The target, a DUF6455 family protein from Paracoccaceae (possibly one domain of it): MTHPLGDIRHHFMLSQSMAKVIGADLAHAVHEGRLSQQDWSDAVTRCRGCDWAQACEDWLVAQGEADAAAPATCANAALFRRLAS

The starting antibody Fv: VH: DVQLQESGPSLVKPSQTLSLTCSVTGDLIIFTFESWIRKFPGNRLEYMGFVYNPDDHDYNPSLKSRISITRDTSKNQYYLDLNSVTTEDTATYYCANDLEDYWGQGTLVTVSA VL: DIVLTQSPATLSVTPGNSVSLSCRASQSVDSYLHWYQQKSHESPRLLIKYASRRLSGIPSRFSGSGSGTDFTLSINSVETEDFGMYFCQQDDDDDDTFGGGTKLEIK

Here is the predicted structure of the unmutated complex.
């Protein structure tokens, strides 16, 4: 079931943090034409629709700076995996 | 090394529009959460609002009728317009990306006849 | 409209002693409570986000605790560089407000 979108600030932060943990360089992807402004907006909206937000934040904190595989529960796993390759 | 810097007039007359620019270097603003905060004499802080992508914004209800926050991603800048100012709008204005804790240096704007 | 009430308004302390600063919300903000330091002539500096998460580069003598409506910023063994204003901020849902601040000054 769908649920109300999560807080935009929180999910903007979560999406940025996930990209960093997975090793997806967002600025580089934009420079290469692999990520548009609309793609980013869509990614944040997907994250806001996720009900895993608190566990996601805890998971992110636990990863430190190591490159990690995107968790299967992340709504943007496919995007960030593609940008990291 | 992300840097934000406010620019604009330091003196504005009552009933005019206060217009400020925030210039960002070291990061692309499409990946930042663009907001304005002001500090009144007496050290009270007020969150004015933010912009998220070109058409989404959320303004402090007390300012909603007078405020506009916009951005230009090609210039990597965002903007504050505050209409119909009074002396009560005298404050130090900060632009910020509080998701990453980057703040500008602040610019004092005095509203005086 | 969520009101954050900080107390005390002014706190005088001798360097080396420890202090606690209080922030009370008029309704629950869960853990969406953040702490800032602002020294004279400087921009605010985020110390703690989400009640207890200290940012990188912030000395370990700073810690935050609490949830819901009652929050505390603790500073163990205050150093002379710690004097200044401290603000709490909440951003739960579509409401974003700051507390009135606590001035930490030398005794």
């Amino acid at each position: 079931m769908t649920h109300p979108l999560g807080d935009i600030r929180h999910h903007f932060m979560l999406s940025q943090s996930m990209a960093k943990v997975i090793g997806a360089d967002l600025a580089h992807a934009v420079h290469e034409g692999r990520l548009s402004q609309q793609d980013w907006s869509d990614a944040v909206t997907r994250c806001r629709g996720c009900d895993w937000a608190q566990a996601c934040e805890d998971w992110l904190v636990a990863q430190g700076e190591a490159d990690a595989a995107a968790p299967a529960t992340c709504a943007n796993a496919a995007l960030f995996r593609r940008l990291a390759s | 090394d992300v840097q934000l810097q406010e620019s604009g007039p330091s003196l504005v007359k009552p009933s005019q529009t206060l217009s400020l620019t925030c210039s960002v270097t070291g990061d692309l603003i499409i990946f930042t959460f663009e907001s304005w905060i002001r500090k009144f004499p007496g050290n009270r802080l007020e969150y004015m609002g933010f912009v998220y992508n070109p058409d989404d914004h959320d303004y402090n209800p007390s300012l909603k009728s007078r405020i506009s926050i916009t951005r230009d991603t090609s210039k990597n800048q965002y903007y504050l317009d505050l209409n119909s100012v009074t002396t009560e709008d005298t404050a130090t204005y900060y632009c910020a990306n509080d998701l990453e804790d980057y703040w500008g240096q602040g610019t004092l704007v005095t509203v005086s006849a | 409209d969520i009101v954050l009430t900080q107390s005390p308004a002014t706190l005088s302390v001798t360097p080396g002693n420890s202090v606690s600063l209080s922030c009370r919300a008029s309704q629950s903000v869960d853990s969406y409570l953040h702490w800032y330091q602002q020294k004279s002539h400087e921009s605010p500096r985020l110390l703690i986000k989400y009640a207890s998460r200290r940012l990188s580069g912030i000395p370990s003598r700073f810690s935050g605790s609490g949830s819901g409506t009652d929050f505390t910023l603790s500073i163990n063994s205050v150093e002379t560089e710690d004097f200044g204003m401290y603000f709490c901020q909440q951003d739960d849902d579509d409401d974003d407000t700051f507390g009135g601040g606590t001035k930490l000054e030398i005794k």

Binder residues carry H: or L: for the heavy or light chain and are numbered sequentially along each; unprefixed residues are the target's. The site is mostly helical. Arg9 sits among aromatic and acidic binder side chains, beside hydrophobic Ile8 and Phe12. Leu26, Ala27, Val30 and Trp40 form a nonpolar patch under CDR-H1, while Glu57 faces the light chain.

Every structure and outcome here is computed, and none has been measured. Each mutant is compared with the reference, the best design up to that point.

## Mutant 1: H:Phe33Leu

Binding is examined for H:Phe33Leu, and the predicted result is a gain over the starting design. In CDR-H1, phenylalanine packs against Arg9 alone, whereas leucine also reaches Phe12. Its branched shape may fit better between the two. This mutant becomes the reference.

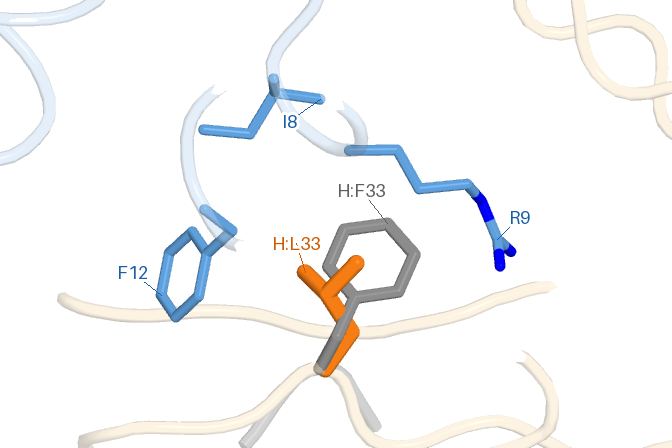
H:Phe33Leu beside Ile8, Arg9 and Phe12, with the old side chain gray, the new one orange and target residues blue. In every panel, a dashed line is a polar contact in that particular model; the discussion ignores those that don't recur across predictions.

## Mutant 2: H:Thr32Ser

H:Thr32Ser is expected to leave binding about as it is. Either side chain only grazes Phe12 and Gln16, so threonine's extra methyl group probably contributes little. Threonine stays.

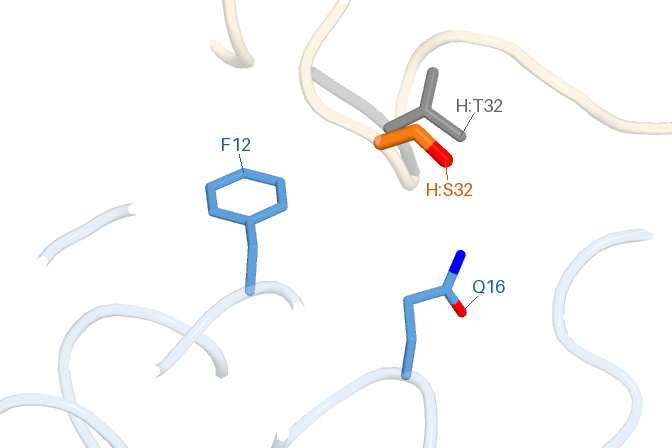
H:Thr32Ser near Phe12 and Gln16.

## Mutant 3: H:Phe50Glu, H:Asn53Lys, L:Asp96Thr

Applied to the reference, H:Phe50Glu, H:Asn53Lys and L:Asp96Thr disfavor predicted binding. H:Glu50 gains a salt bridge to Arg9 but gives up Ile8, while L:Thr96 loses its own Arg9 bridge. H:Lys53 trades Trp40 packing and a hydrogen bond to the Gln37 backbone for contact with Ser41. Any of these losses could matter, and the set is dropped.

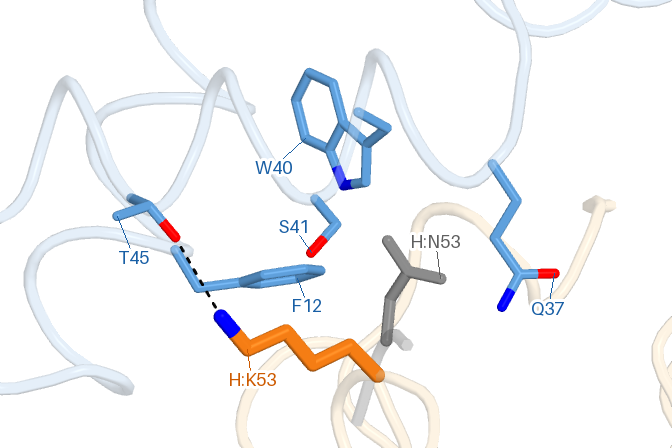
H:Asn53Lys with Phe12, Gln37, Trp40 and Ser41.

## Mutant 4: H:Tyr52Leu

When H:Tyr52Leu is introduced, the modelled complex is weaker. The CDR-H2 tyrosine spans Ile8 and Phe12, but leucine reaches only Ile8. The binder also shifts, losing the H:Asn53 hydrogen bond to Gln37 and the L:Arg53 salt bridge to Glu57. Tyrosine may help set the binding orientation, and it stays.

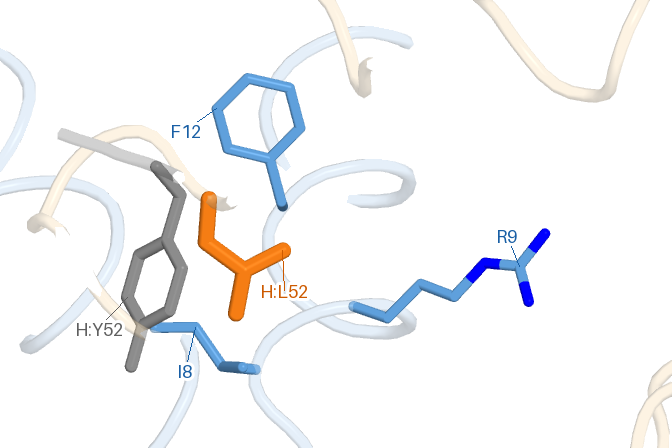
H:Tyr52Leu beside Ile8, Arg9 and Phe12.

## Mutant 5: H:Ile30Met, H:Phe31Leu, H:Thr32Lys

In silico, affinity with H:Ile30Met, H:Phe31Leu and H:Thr32Lys improves over the reference. The longer methionine keeps Gln37 and adds Val30 and Ser36. H:Leu31 swaps Leu35 for Ala27, retaining Leu26, Val30, Trp40 and the backbone hydrogen bond to Gln16. H:Lys32 remains peripheral. Better coverage of the nonpolar patch is a plausible cause, though no single mutation can take the credit. All three carry forward.

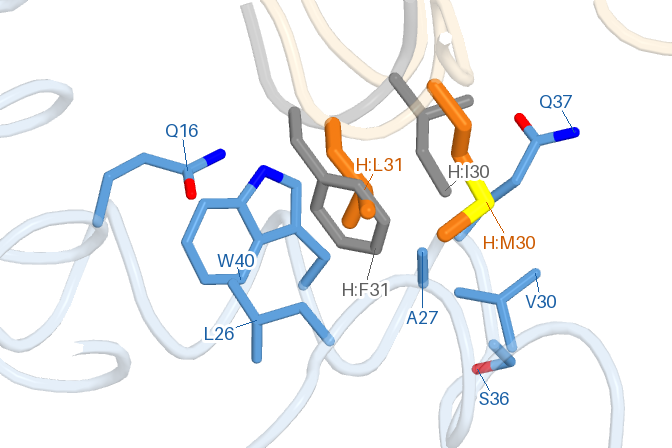
H:Phe31Leu and H:Ile30Met with Gln16, Leu26, Ala27, Val30, Gln37 and Trp40.

## Mutant 6: H:Asp56Asn

For H:Asp56Asn, the predicted result is a loss of binding. Neither side chain at this CDR-H2 position touches the target consistently, so contacts do not explain it. Aspartate stays.

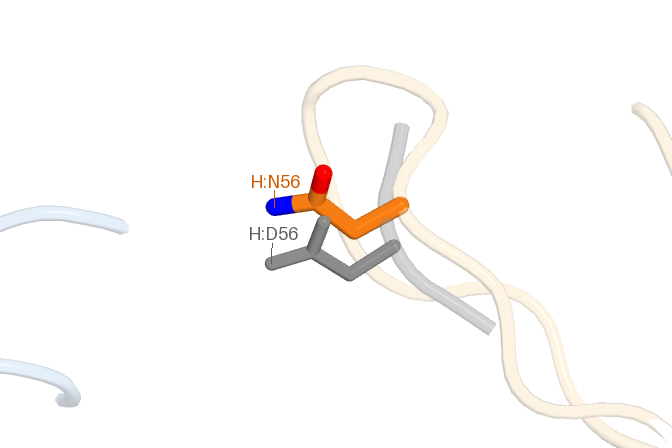
H:Asp56Asn, with no target residue close enough to draw.

## Mutant 7: L:Arg53Ile

L:Arg53Ile is expected to leave binding essentially unchanged. This CDR-L2 position loses its salt bridge to Glu57, but isoleucine still packs there and adds Val61. Nonpolar contact may offset the lost charge pair. The reference keeps arginine.

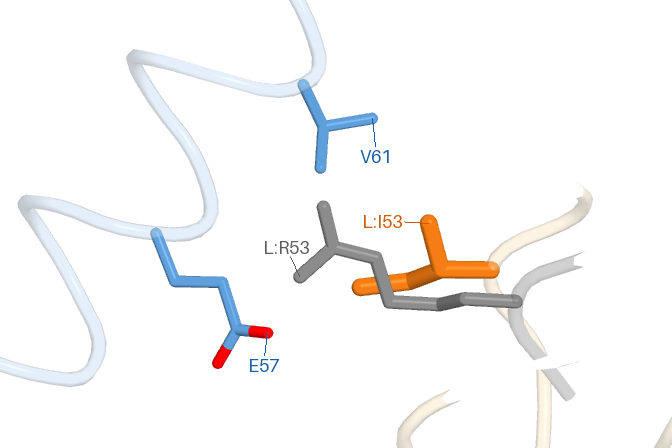
L:Arg53Ile beside Glu57 and Val61.

## Mutant 8: H:Phe50Tyr, H:Tyr52Gln, L:Asp91Glu

Together, H:Phe50Tyr, H:Tyr52Gln and L:Asp91Glu disfavor binding in the model. H:Tyr50 keeps Ile8, while H:Gln52 leaves it for Phe12. In CDR-L3, the longer L:Glu91 loses the Arg9 salt bridge and approaches Asp7, a like charge. Repulsion and the missing ring at H:52 are both plausible costs. None is kept.

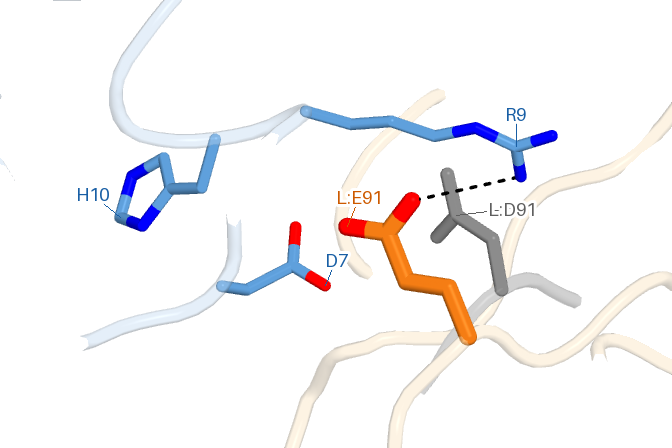
L:Asp91Glu near Asp7, Arg9 and His10.

## Mutant 9: H:Leu31Trp, H:Phe50Met, L:Tyr50His

With H:Leu31Trp, H:Phe50Met and L:Tyr50His introduced, the predicted complex is weaker. Tryptophan loses Ala27, and neighboring H:Leu28 loses Val30, hinting at crowding. H:Met50 keeps Ile8 and adds Arg9, while L:His50 gives up tyrosine's faint contacts with His10, Met13 and Glu57. The causes cannot be separated, and the reference stands.

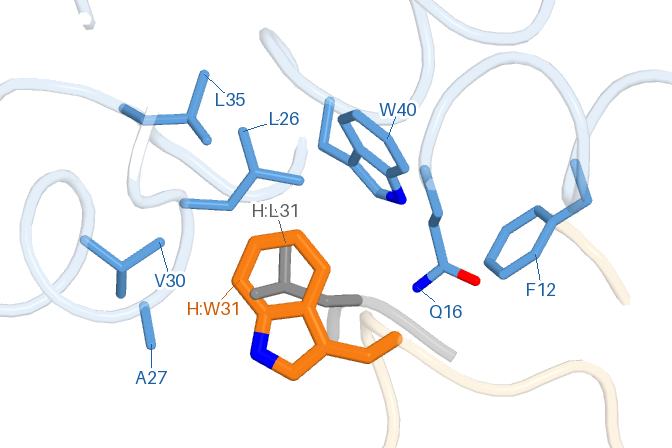
H:Leu31Trp among Gln16, Leu26, Ala27, Val30 and Trp40.

## Mutant 10: L:Asp91Gln

In silico, the affinity of L:Asp91Gln is on par with the reference. Glutamine still packs against Arg9 without the salt bridge, perhaps at little cost because L:Asp96 offers another acidic partner. The mutation is not adopted.

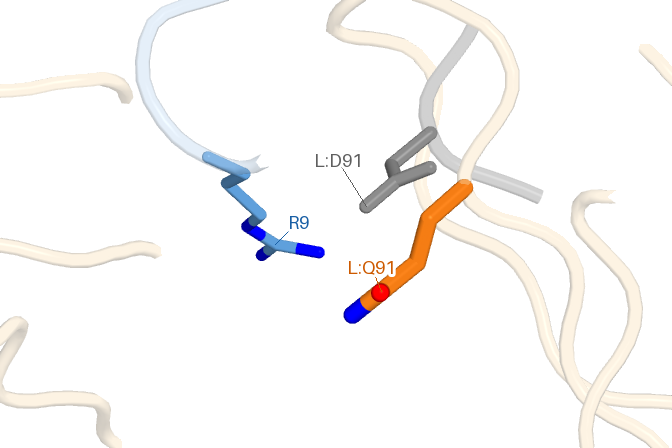
L:Asp91Gln beside Arg9.

## Mutant 11: H:Leu28Asn

H:Leu28Asn gives a predicted loss of binding relative to the reference. This CDR-H1 leucine rests on Ala27, Val30 and His31, whereas asparagine just brushes Val30. A polar amide appears ill suited to this largely nonpolar surface, and leucine stays.

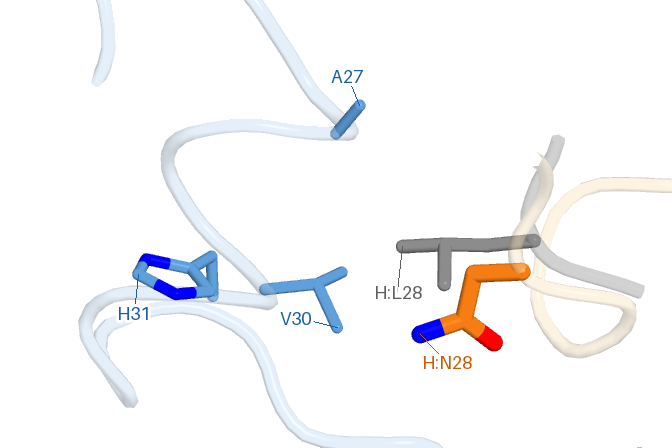
H:Leu28Asn near Ala27, Val30 and His31.

## Mutant 12: L:Ser31Lys

L:Ser31Lys is expected to improve binding. The short CDR-L1 serine makes no lasting target contact, but lysine reaches Glu57 and forms a salt bridge alongside that of L:Arg53. The benefit probably comes from adding a charge pair without sacrificing an existing contact. This mutant becomes the reference.

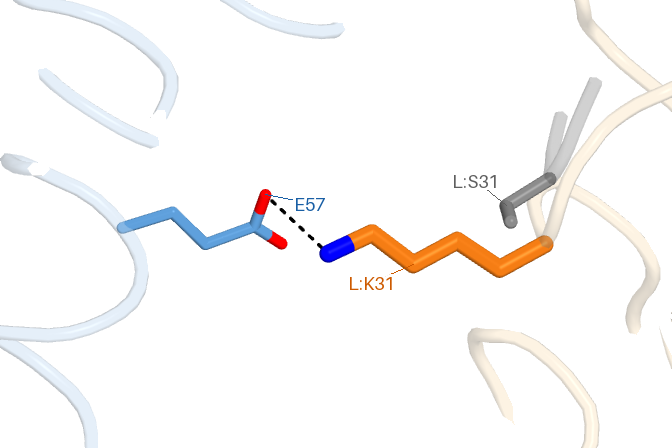
L:Ser31Lys beside Glu57.

## Mutant 13: H:Tyr52Phe, H:Leu99Ile, L:Asp91Gln

Applied to the reference, H:Tyr52Phe, H:Leu99Ile and L:Asp91Gln disfavor predicted binding. H:Phe52 keeps Ile8 and Phe12 and adds Trp40, Ser41 and Val44. In CDR-H3, H:Ile99 exchanges Met13 for Phe12, while L:Gln91 again forgoes the Arg9 salt bridge. The wider packing does not rescue the set, which is dropped.

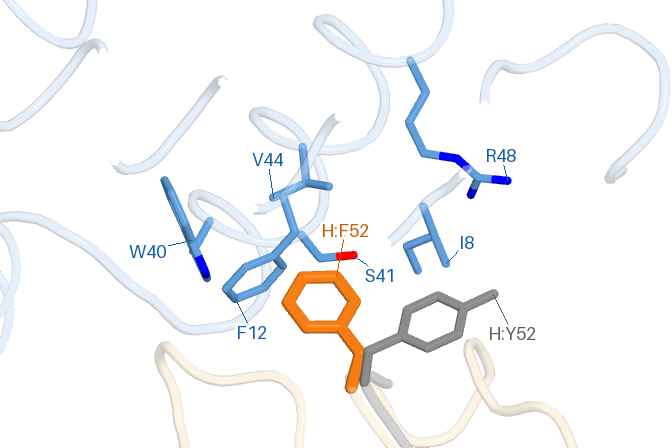
H:Tyr52Phe with Ile8, Phe12, Trp40, Ser41 and Val44.

## Mutant 14: H:Tyr52Phe, H:Asn53Asp, L:Tyr50Leu

When H:Tyr52Phe, H:Asn53Asp and L:Tyr50Leu are introduced, the modelled complex is weaker. Phenylalanine makes the same extra contacts. H:Asp53 keeps asparagine's hydrogen bond to Ser41 but no longer packs against it, and L:Leu50 falls out of contact. No single cause stands out, and none is kept.

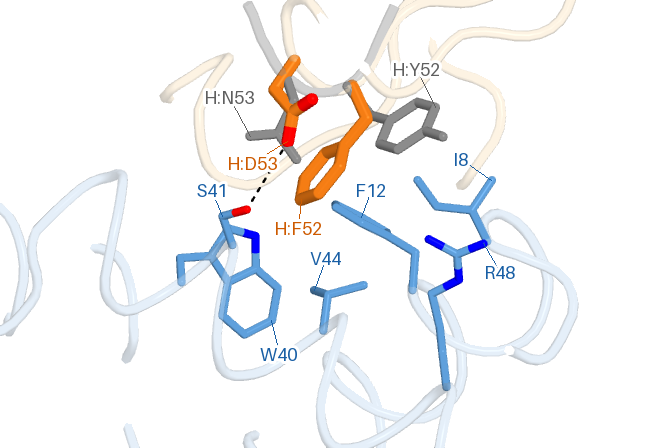
H:Tyr52Phe and H:Asn53Asp with Ile8, Phe12, Trp40, Ser41 and Val44.

## Mutant 15: H:Asp56Asn

In silico, affinity with H:Asp56Asn declines against the present reference too. Asparagine only skims Ser41, and aspartate has no lasting contact to lose. The negative charge may act at a distance or influence the loop's shape. Aspartate stays.

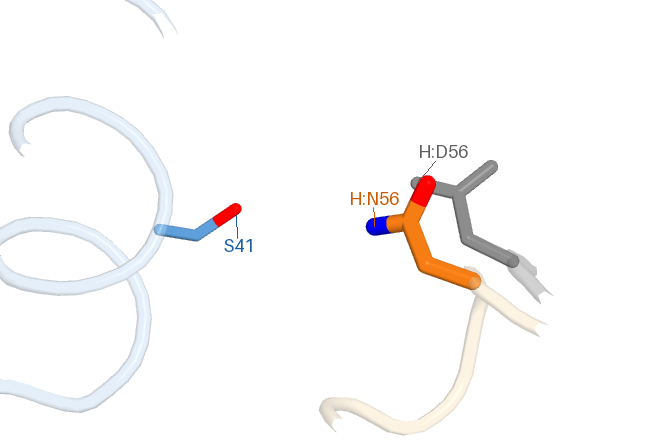
H:Asp56Asn near Ser41.

## Mutant 16: H:Tyr52Phe, H:Asn53Asp, L:Asp91Gln

Combining H:Tyr52Phe, H:Asn53Asp and L:Asp91Gln gives a predicted loss of binding. H:Phe52 adds Ser41 and Val44, but H:Asp53 loses the Ser41 hydrogen bond and L:Gln91 the Arg9 salt bridge. H:Asp56 now touches Ile8 and pairs with Arg48, apparently without making up the difference. The reference stands.

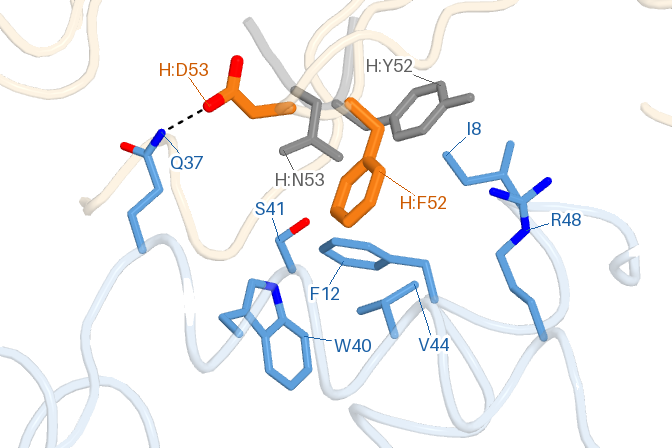
H:Tyr52Phe and H:Asn53Asp with Ile8, Phe12, Ser41, Val44 and Arg48.

## Mutant 17: H:Tyr52Phe

H:Tyr52Phe alone is expected to weaken binding. The ring keeps Ile8 and Phe12 and adds Trp40 and Val44, so the contacts do not account for the decline. Tyrosine's hydroxyl seems to matter, although no hydrogen bond from it to the target is evident. This mutation may also have burdened the three combinations containing it. Tyrosine stays.

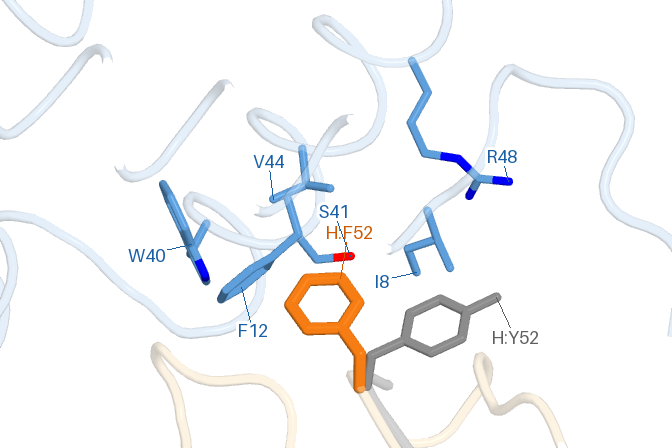
H:Tyr52Phe with Ile8, Phe12, Trp40 and Val44.

The best design is mutant 12, which carries H:Ile30Met, H:Phe31Leu, H:Thr32Lys, H:Phe33Leu and L:Ser31Lys. It is predicted to bind far better than the starting design, with moderate confidence in the modelled interface.

Its sequence: VH: DVQLQESGPSLVKPSQTLSLTCSVTGDLIMLKLESWIRKFPGNRLEYMGFVYNPDDHDYNPSLKSRISITRDTSKNQYYLDLNSVTTEDTATYYCANDLEDYWGQGTLVTVSA VL: DIVLTQSPATLSVTPGNSVSLSCRASQSVDKYLHWYQQKSHESPRLLIKYASRRLSGIPSRFSGSGSGTDFTLSINSVETEDFGMYFCQQDDDDDDTFGGGTKLEIK

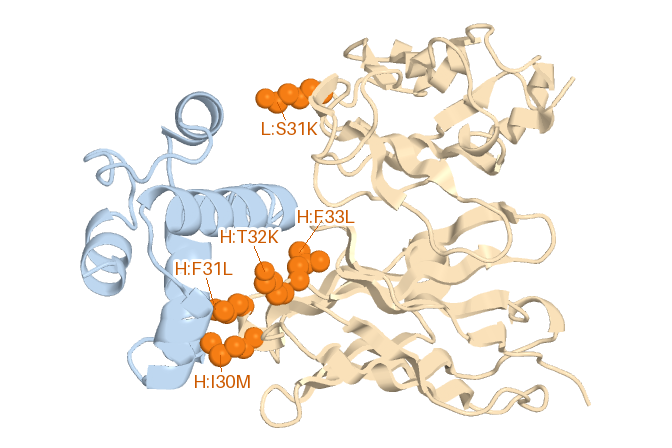
The whole final complex, with the target pale blue, the binder pale orange and side chains that differ from the start as orange spheres.

The predictions favor flexible or branched nonpolar side chains along CDR-H1. H:Leu28, H:Met30 and H:Leu31 cover the patch around Ala27, Val30 and Trp40, while H:Leu33 joins Arg9 and Phe12. Beside Ile8, they favor tyrosine at H:52, and every mutant replacing neighboring H:Phe50 fares worse, though always with other changes.

Arg9 is held by H:Tyr47 and the acidic H:Asp98, L:Asp91 and L:Asp96, although the charge at L:91 appears dispensable. Glu57 suits a long basic side chain at L:31, while L:53 accepts either arginine or isoleucine.

The predictions argue against asparagine at H:28 or H:56 and against replacing H:Tyr52, even with phenylalanine. Less certainly, they warn against a bulky ring at H:31 and an acidic side chain reaching toward Asp7 from L:91.